The starting design is a 91-residue minibinder that lays a helix and a strand against its target, a putative pterin-4-alpha-carbinolamine dehydratase from Actinomycetota.

Target: MTGDAHEADETAPTSREDLDAAGLHDWAVQAGMLRTRLATGDFATGLRLVNRIGAAAEAAGHHPDVDLRYPHVDIGLISHDAGKLTARDTSLAREVSAIAAEEGIGAAPPED

Starting binder: QSFARAARLIAPLWNRFYAAAKAGAAPVPADEPFPDAPGDPDTIRVQPDPKYGPVRMVMKLEKDADGNDILDARMLDADGRIYREVINLDQ

Modelled complex:
């Protein structure tokens, strides 16, 4: 992409050190996506979090990959239009982490 | 606010599909895809409890030819049958 106002499409730094500096300790890059697992404990809690995350995603104009299960919710982020991770992904990732923290839900990268 | 509306439809769609499957409703043809690959854009995958076995649902946000937001939802039941509903979110 070219143009004066394309900073949102800049490649996001993806090293462990870069993610920690960006406040993304609960995320890791796995298979090209920024991923976290929310330890929701039950489906109803997971559904509530997914609804909150959905509102944040809609407001940001950027949508996550959502896997809603019984003991956890997995969230994945990548900018498909750019073919890579961008600031849109790291910005929404911080919003997701903030929502989980407000709800008292632990978040950590999924086990490989 | 289509993604937020899709999230609110998870529970009612799950309940509707599961009831239809239990009642022996006719599934869609066996060659219909069940597009639950991780990383697909605008996709919500749902599997509420392991006691349902392999039963799972996938919901995809799409645009129709007129630009309406639609939700294309499918459930895969324990016997490998697929149930499908398409909802126009703009109506």
């Amino acid at each position: 992409m070219t143009g004066d106002a394309h900073e949102a499409d800049e490649t996001a730094p993806t090293s462990r050190e870069d993610l920690d500096a960006a406040g993304l300790h609960d995320w890791a890059v796995q298979a090209g996506m920024l991923r976290t697992r929310l330890a929701t404990g039950d489906f109803a809690t997971g559904l509530r979090l997914v609804n909150r995350i959905g509102a944040a995603a809609e407001a940001a104009g950027h949508h996550p990959d959502v896997d809603l299960r019984y003991p956890h919710v997995d969230i994945g982020l990548i900018s498909h239009d750019a073919g890579k991770l961008t600031a849109r992904d790291t910005s929404l990732a911080r919003e997701v982490s903030a929502i989980a923290a407000e709800e008292g839900i632990g978040a950590a990268p999924p086990e490989d | 606010q289509s993604f937020a509306r899709a999230a609110r439809l998870i529970a009612p769609l799950w309940n509707r599909f599961y009831a239809a499957a239990k009642a022996g409703a006719a599934p869609v043809p066996a060659d219909e895809p069940f597009p639950d690959a991780p990383g697909d854009p605008d996709t919500i995958r749902v599997q509420p409890d392991p006691k349902y076995g392999p039963v799972r649902m996938v919901m995809k946000l799409e645009k129709d030819a007129d630009g309406n937001d639609i939700l294309d939802a499918r459930m895969l039941d324990a016997d490998g049958r697929i149930y499908r509903e398409v909802i126009n979110l703009d109506q």

The binder's first strand, T43 to Q47, pairs with the target's backbone at V66, L68 and Y70, while binder R45 forms salt bridges with target D65 and D67. Alongside, the binder's first helix rests F3, A7 and I10 against the target helix carrying L47, N51 and G54. All structures and binding changes here are computer predictions, not lab measurements. Each variant mutates the best binder so far, called the parent sequence.

The first variant is P41R+Q47E+D90N. P41 rests on target H80, Q47 hydrogen-bonds to target R69, and D90 has no lasting contact. In terms of predicted binding, this is a step backward. E47 forms a salt bridge with R69, but the backbone bond to target Y70 disappears, as do binder G39's hydrogen bonds and R45's bridge to target D65. Those losses may outweigh the new charge pair.

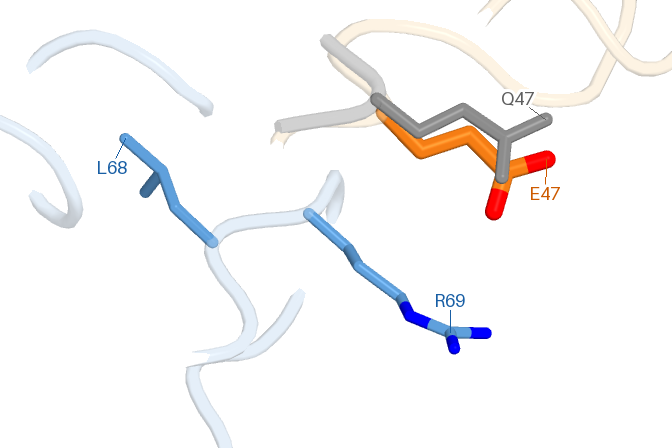
Q47E beside target L68 and R69, with the old side chain gray, the new one orange and target residues blue. Each close-up shows one of several predicted models, with close polar atoms joined by dashes; only those that persist from model to model count as bonds in the text.

A4I enlarges a helix alanine that grazes target N51, G54, A55 and E58. It seems to diminish predicted affinity. Isoleucine makes fuller contact, but binder A7 and R8 lose hold of target N51, suggesting that the bulk shifts the helix.

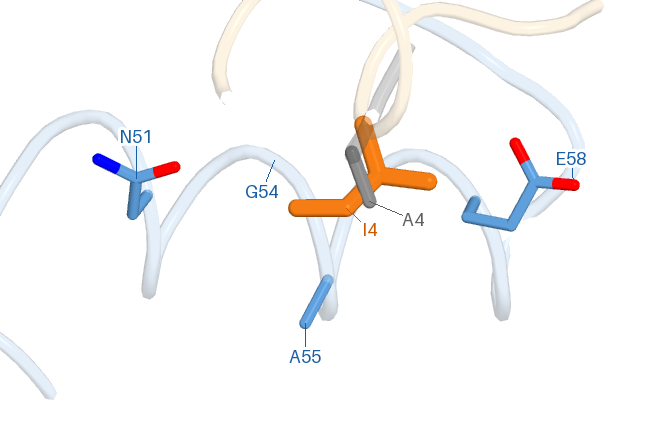
A4I with target N51, G54, A55 and E58.

Next is F17M, farther along that helix, where the phenylalanine has no stable target contact. Predicted binding improves, and F17M joins the parent sequence. Methionine has no stable contact either, though binder A4 now settles against target E58. Any benefit is probably indirect.

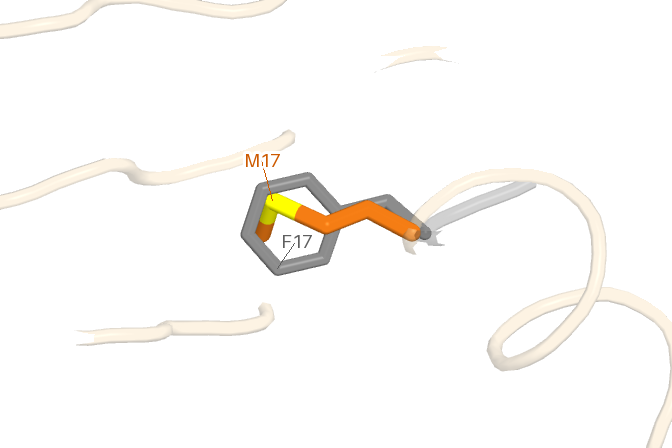
F17M, with no target residue close enough to draw.

A4N+A7F+D40Y replaces the alanines lying against target E58 and N51, plus a loop aspartate that skims target D65. In modelled binding, it is a large step backward. N4 bonds to the backbone of target A55, and F7 spreads over target V50, N51, G54 and V66, while binder F3 loses G54. The two rings may compete for space.

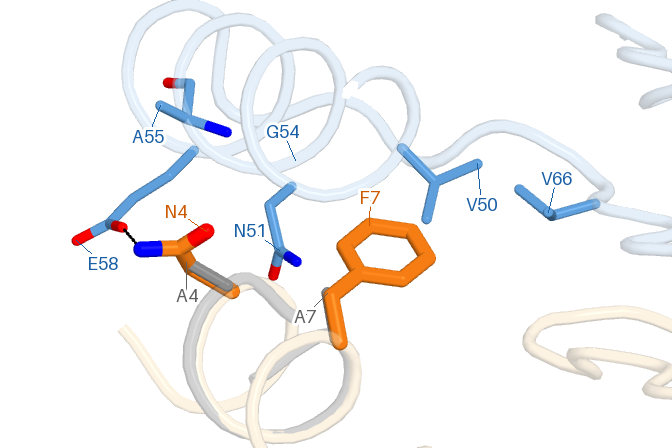
A7F and A4N with target V50, N51, G54, A55, E58 and V66.

In A11G+M17F+L76E, only A11 touches the target, brushing its L47. The combination seems to diminish predicted affinity sharply, and the unchanged contacts do not explain why. Besides undoing F17M, it may unsettle the binder's fold, since glycine tends to weaken helices and L76E puts a charge in place of a hydrophobic strand residue.

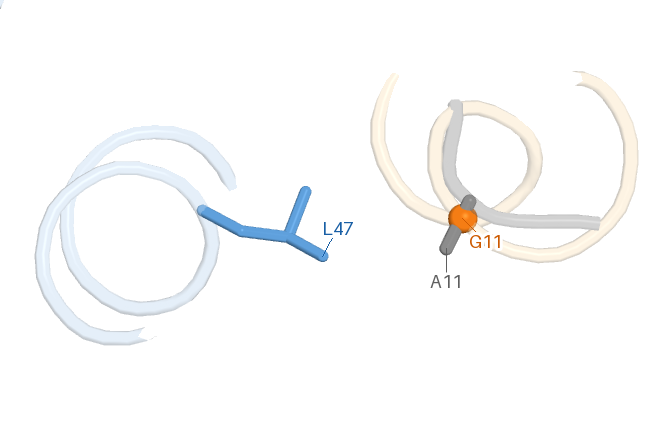
A11G beside target L47.

P38M+D42H+P48V alters three loop residues: P38 and D42 lightly touch target D65 and H63, and P48 sits on target F43. Predicted binding worsens. H42 hydrogen-bonds to H63 and V48 keeps the F43 contact, so the interface offers no clear cause. Removing two prolines might loosen the loops.

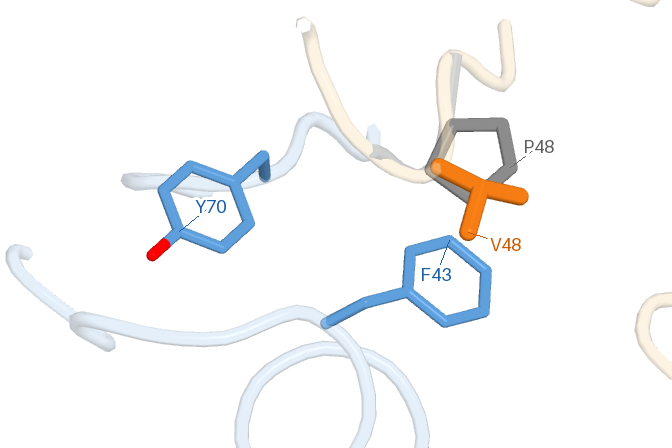
P48V with target F43 and Y70.

F3V shrinks the side chain nestled against target G54, H63 and P64. For computed binding, it is a setback from the parent sequence. Valine keeps G54 and H63 but misses P64, and binder A4 no longer leans on target E58. The site apparently benefits from phenylalanine's reach and broad face.

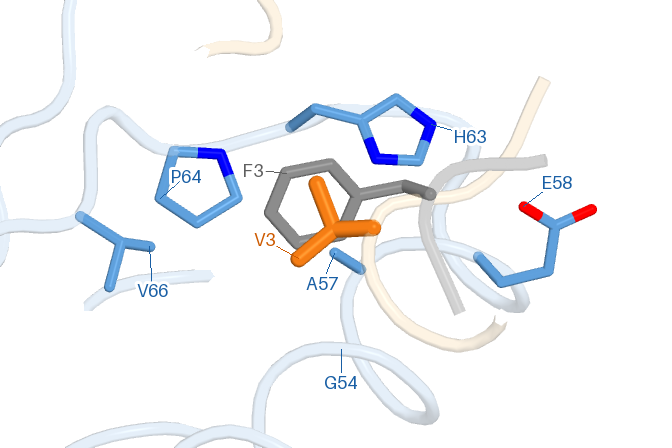
F3V among target G54, A57, E58, H63, P64 and V66.

A7F now comes alone, replacing the alanine against target N51. It appears to lower predicted affinity. The ring reaches target V50, G54 and V66, but leaves N51 and again separates binder F3 from G54. Extra hydrophobic contact seems a poor trade when it displaces a well-seated neighbor.

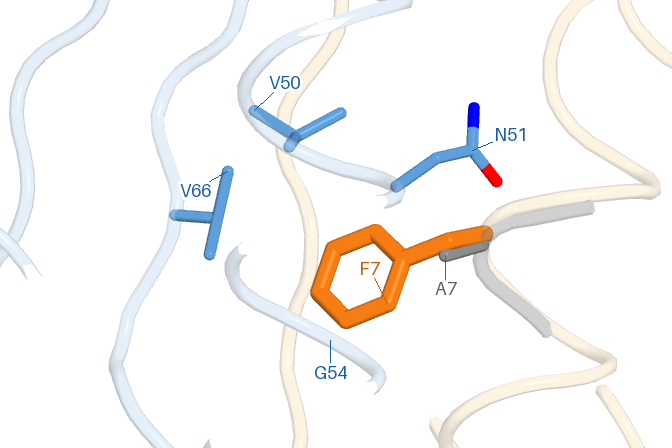
A7F with target V50, N51, G54 and V66.

With Q47D, the residue at stake is the strand glutamine that hydrogen-bonds to target R69. Modelled binding worsens. Backbone pairing survives, but the R69 bond goes and no salt bridge replaces it. Although its charge complements arginine, the shorter aspartate may be less well placed to meet it.

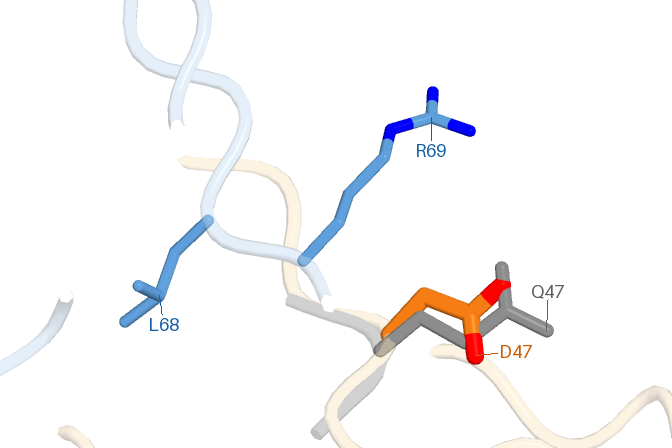
Q47D beside target L68 and R69.

F3Y+V46R+D49M changes the ring against target G54, H63 and P64, the valine on target F43, and an aspartate grazing target Y70. In terms of predicted binding, it falls far behind the parent sequence. No reliable bound arrangement emerges, so new contacts cannot be read. A charge beside hydrophobic F43 is one plausible problem, and tyrosine's added hydroxyl is another.

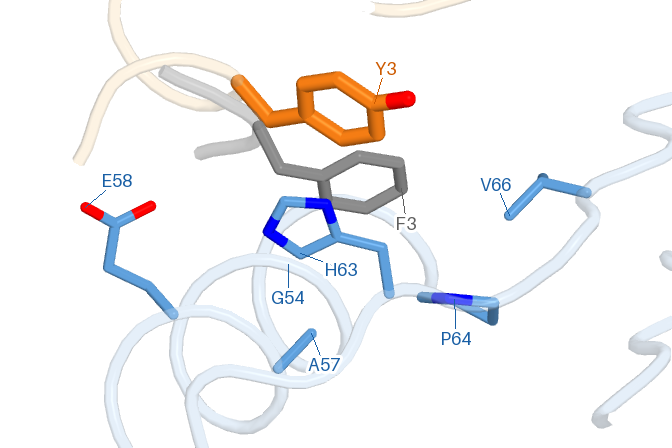
F3Y laid onto the parent's pose, with target G54, A57, E58, H63, P64 and V66.

A7T+R45N+D49V replaces the alanine on target N51, the arginine bridging target D65 and D67, and the aspartate near target Y70. It seems to reduce computed affinity. T7 hydrogen-bonds to N51 and N45 to D67, but both salt bridges vanish. Losing the positive charge is a likely cost, though it is not tested alone.

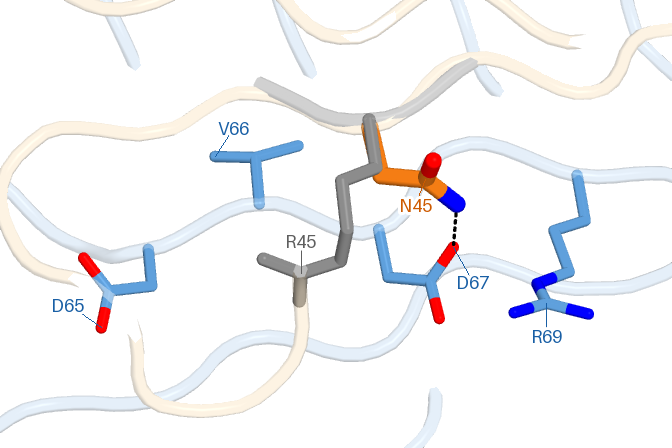
R45N with target D65, V66, D67 and R69.

Next comes A7P+I10M+P38K, where A7 meets target N51, I10 lies on target L47 and L68, and P38 skims target D65. Predicted binding worsens greatly, and the binder cannot be placed with confidence. Proline is a natural suspect, because it lacks the backbone NH that a helix uses for hydrogen bonding.

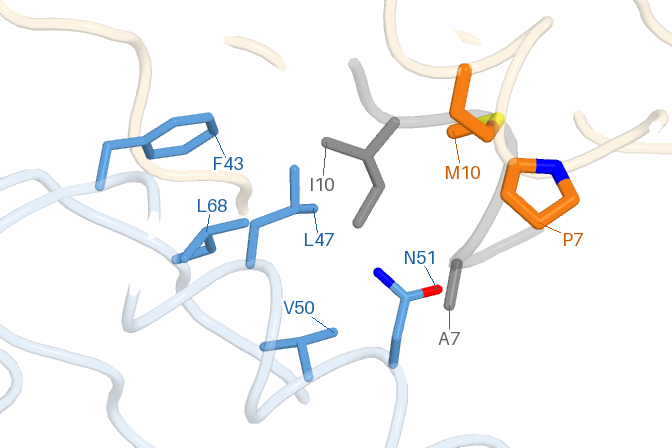
A7P and I10M laid onto the parent's pose, with target F43, L47, V50, N51 and L68.

Q1L+F3L+A7D alters Q1 on target E58, F3 on target G54, H63 and P64, and A7 on target N51. For modelled binding, this is a major step backward, with no trustworthy placement of the binder. Losing the ring while pressing a charge against the target helix could undermine this whole patch.

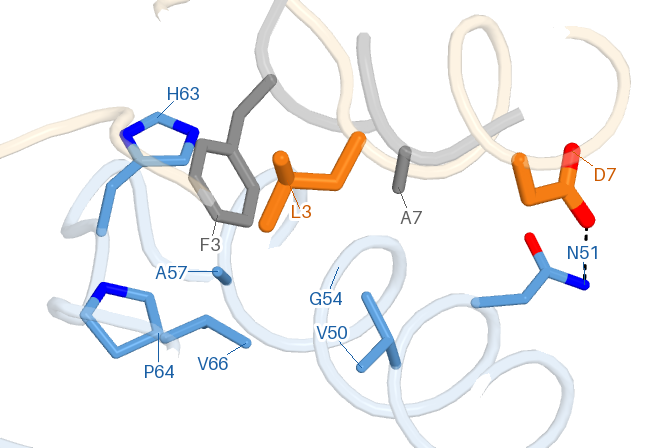
F3L and A7D with target V50, N51, G54, A57, H63, P64 and V66.

In A4N+G39K+P41H, the original residues contact target E58, D65 and H80, respectively. The trio seems to weaken predicted affinity. N4 hydrogen-bonds to target A55 and E58, and H41 keeps H80, but K39 loses the backbone bond to D65. Binder A7 also leaves target N51, as it does with A4I, so both helix and loop may be disturbed.

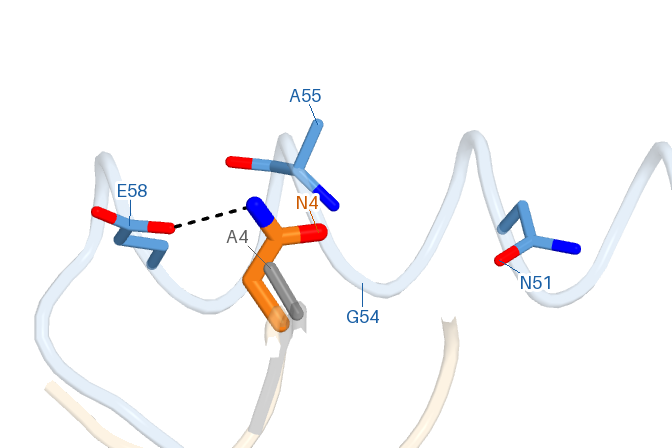
A4N with target N51, G54, A55 and E58.

A4F+T43I+Q47D involves the alanine on target E58, the threonine paired with target V66, and the glutamine bonded to target R69. Computed binding worsens severely. F4 covers target G54, A55 and E58, and this time D47 does form a salt bridge with R69. However, I43 loses the backbone pairing and binder A7 slips off target N51, which probably matters more.

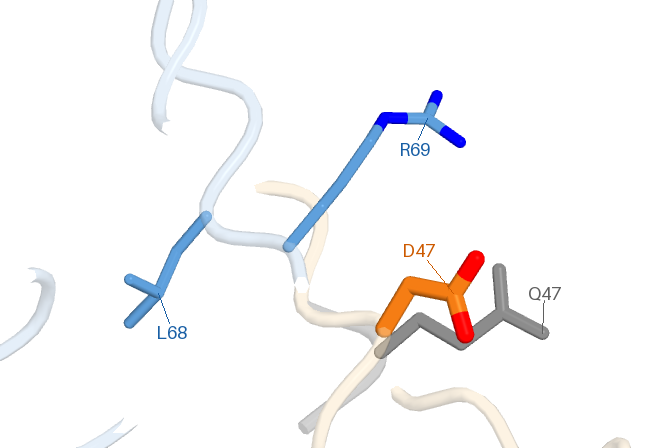
Q47D with target L68 and R69.

P38S swaps the loop proline that just reaches target D65. In predicted binding, it is neither a gain nor a loss, and the parent sequence keeps proline. Serine adds a hydrogen bond to D65, but such a bond may do little more than replace one with water.

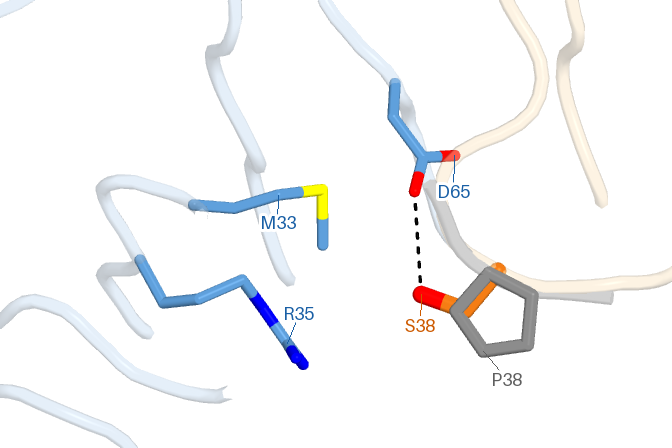
P38S with target M33, R35 and D65.

A21M+D40K+D90S changes the aspartate skimming target D65 and two residues, A21 and D90, without lasting contacts. It seems to enhance predicted affinity, and all three mutations enter the parent sequence. K40 only brushes target D65 and H80, while M21 and S90 stay out of the interface. Reversing a negative charge near D65 could help, but no single mutation can take the credit.

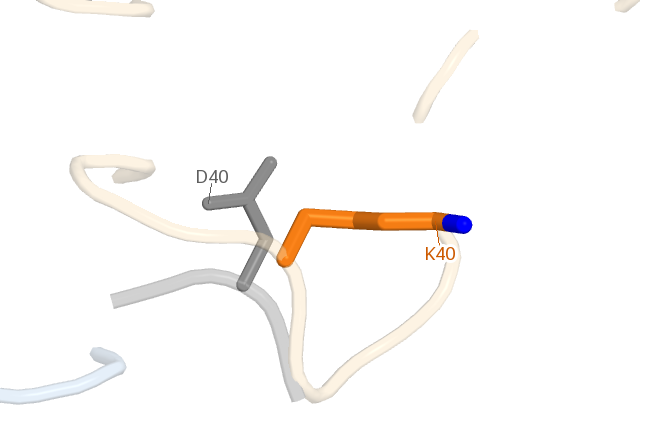
D40K, with no target residue close enough to draw.

R8P replaces a helix arginine that has a backbone hydrogen bond with target N51. Predicted binding worsens dramatically. Proline loses that bond and scarcely meets N51, and binder F3 loses a contact with target A57, consistent with a distorted helix.

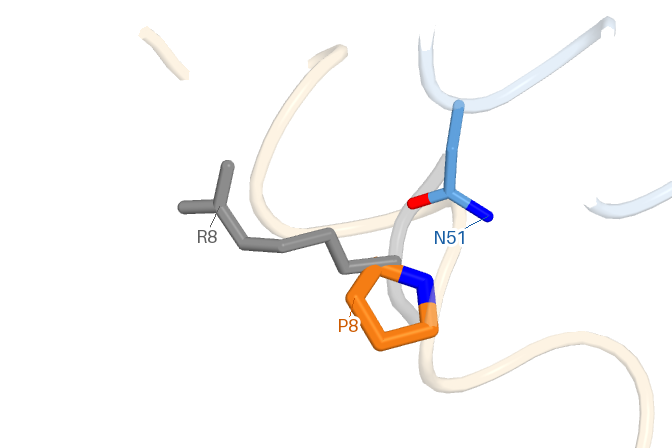
R8P beside target N51.

The best design overall carries F17M+A21M+D40K+D90S. It is predicted to bind better than the start, through a confidently modelled and largely unchanged interface.

Final binder: QSFARAARLIAPLWNRMYAAMKAGAAPVPADEPFPDAPGKPDTIRVQPDPKYGPVRMVMKLEKDADGNDILDARMLDADGRIYREVINLSQ

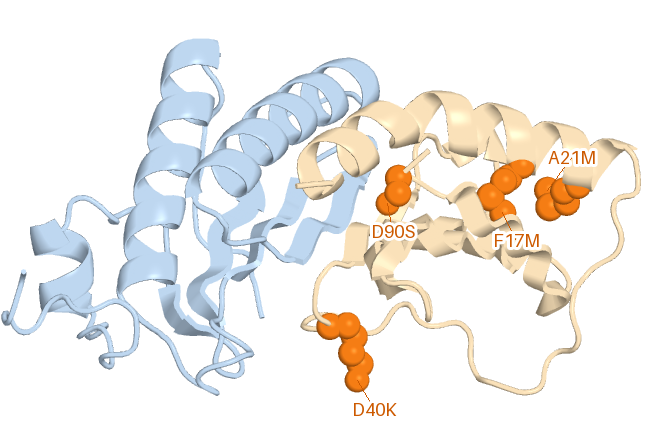
The final complex, with the target pale blue, the binder pale orange and side chains that differ from the start as orange spheres.

For this target, the predictions favor a binder whose residues 43 to 47 keep their backbone pairing with target V66, L68 and Y70. The preferred strand has arginine at 45 for target D65 and D67, glutamine at 47 for target R69, and hydrophobic residues at 44 and 46 for target V66 and F43. The preferred helix has phenylalanine at 3, small alanines at 4 and 7, and a hydrophobic I10 against target L47 and L68. In the loop, binder G39 supplies backbone bonds to target D65 and H80.

The same predictions argue against bulk at binder positions 4 and 7, proline in the contacting helix, and an acid at 47. New contacts often come at the expense of existing ones. The modelled gains instead leave the central contacts alone and change residues at or beyond the interface's edge.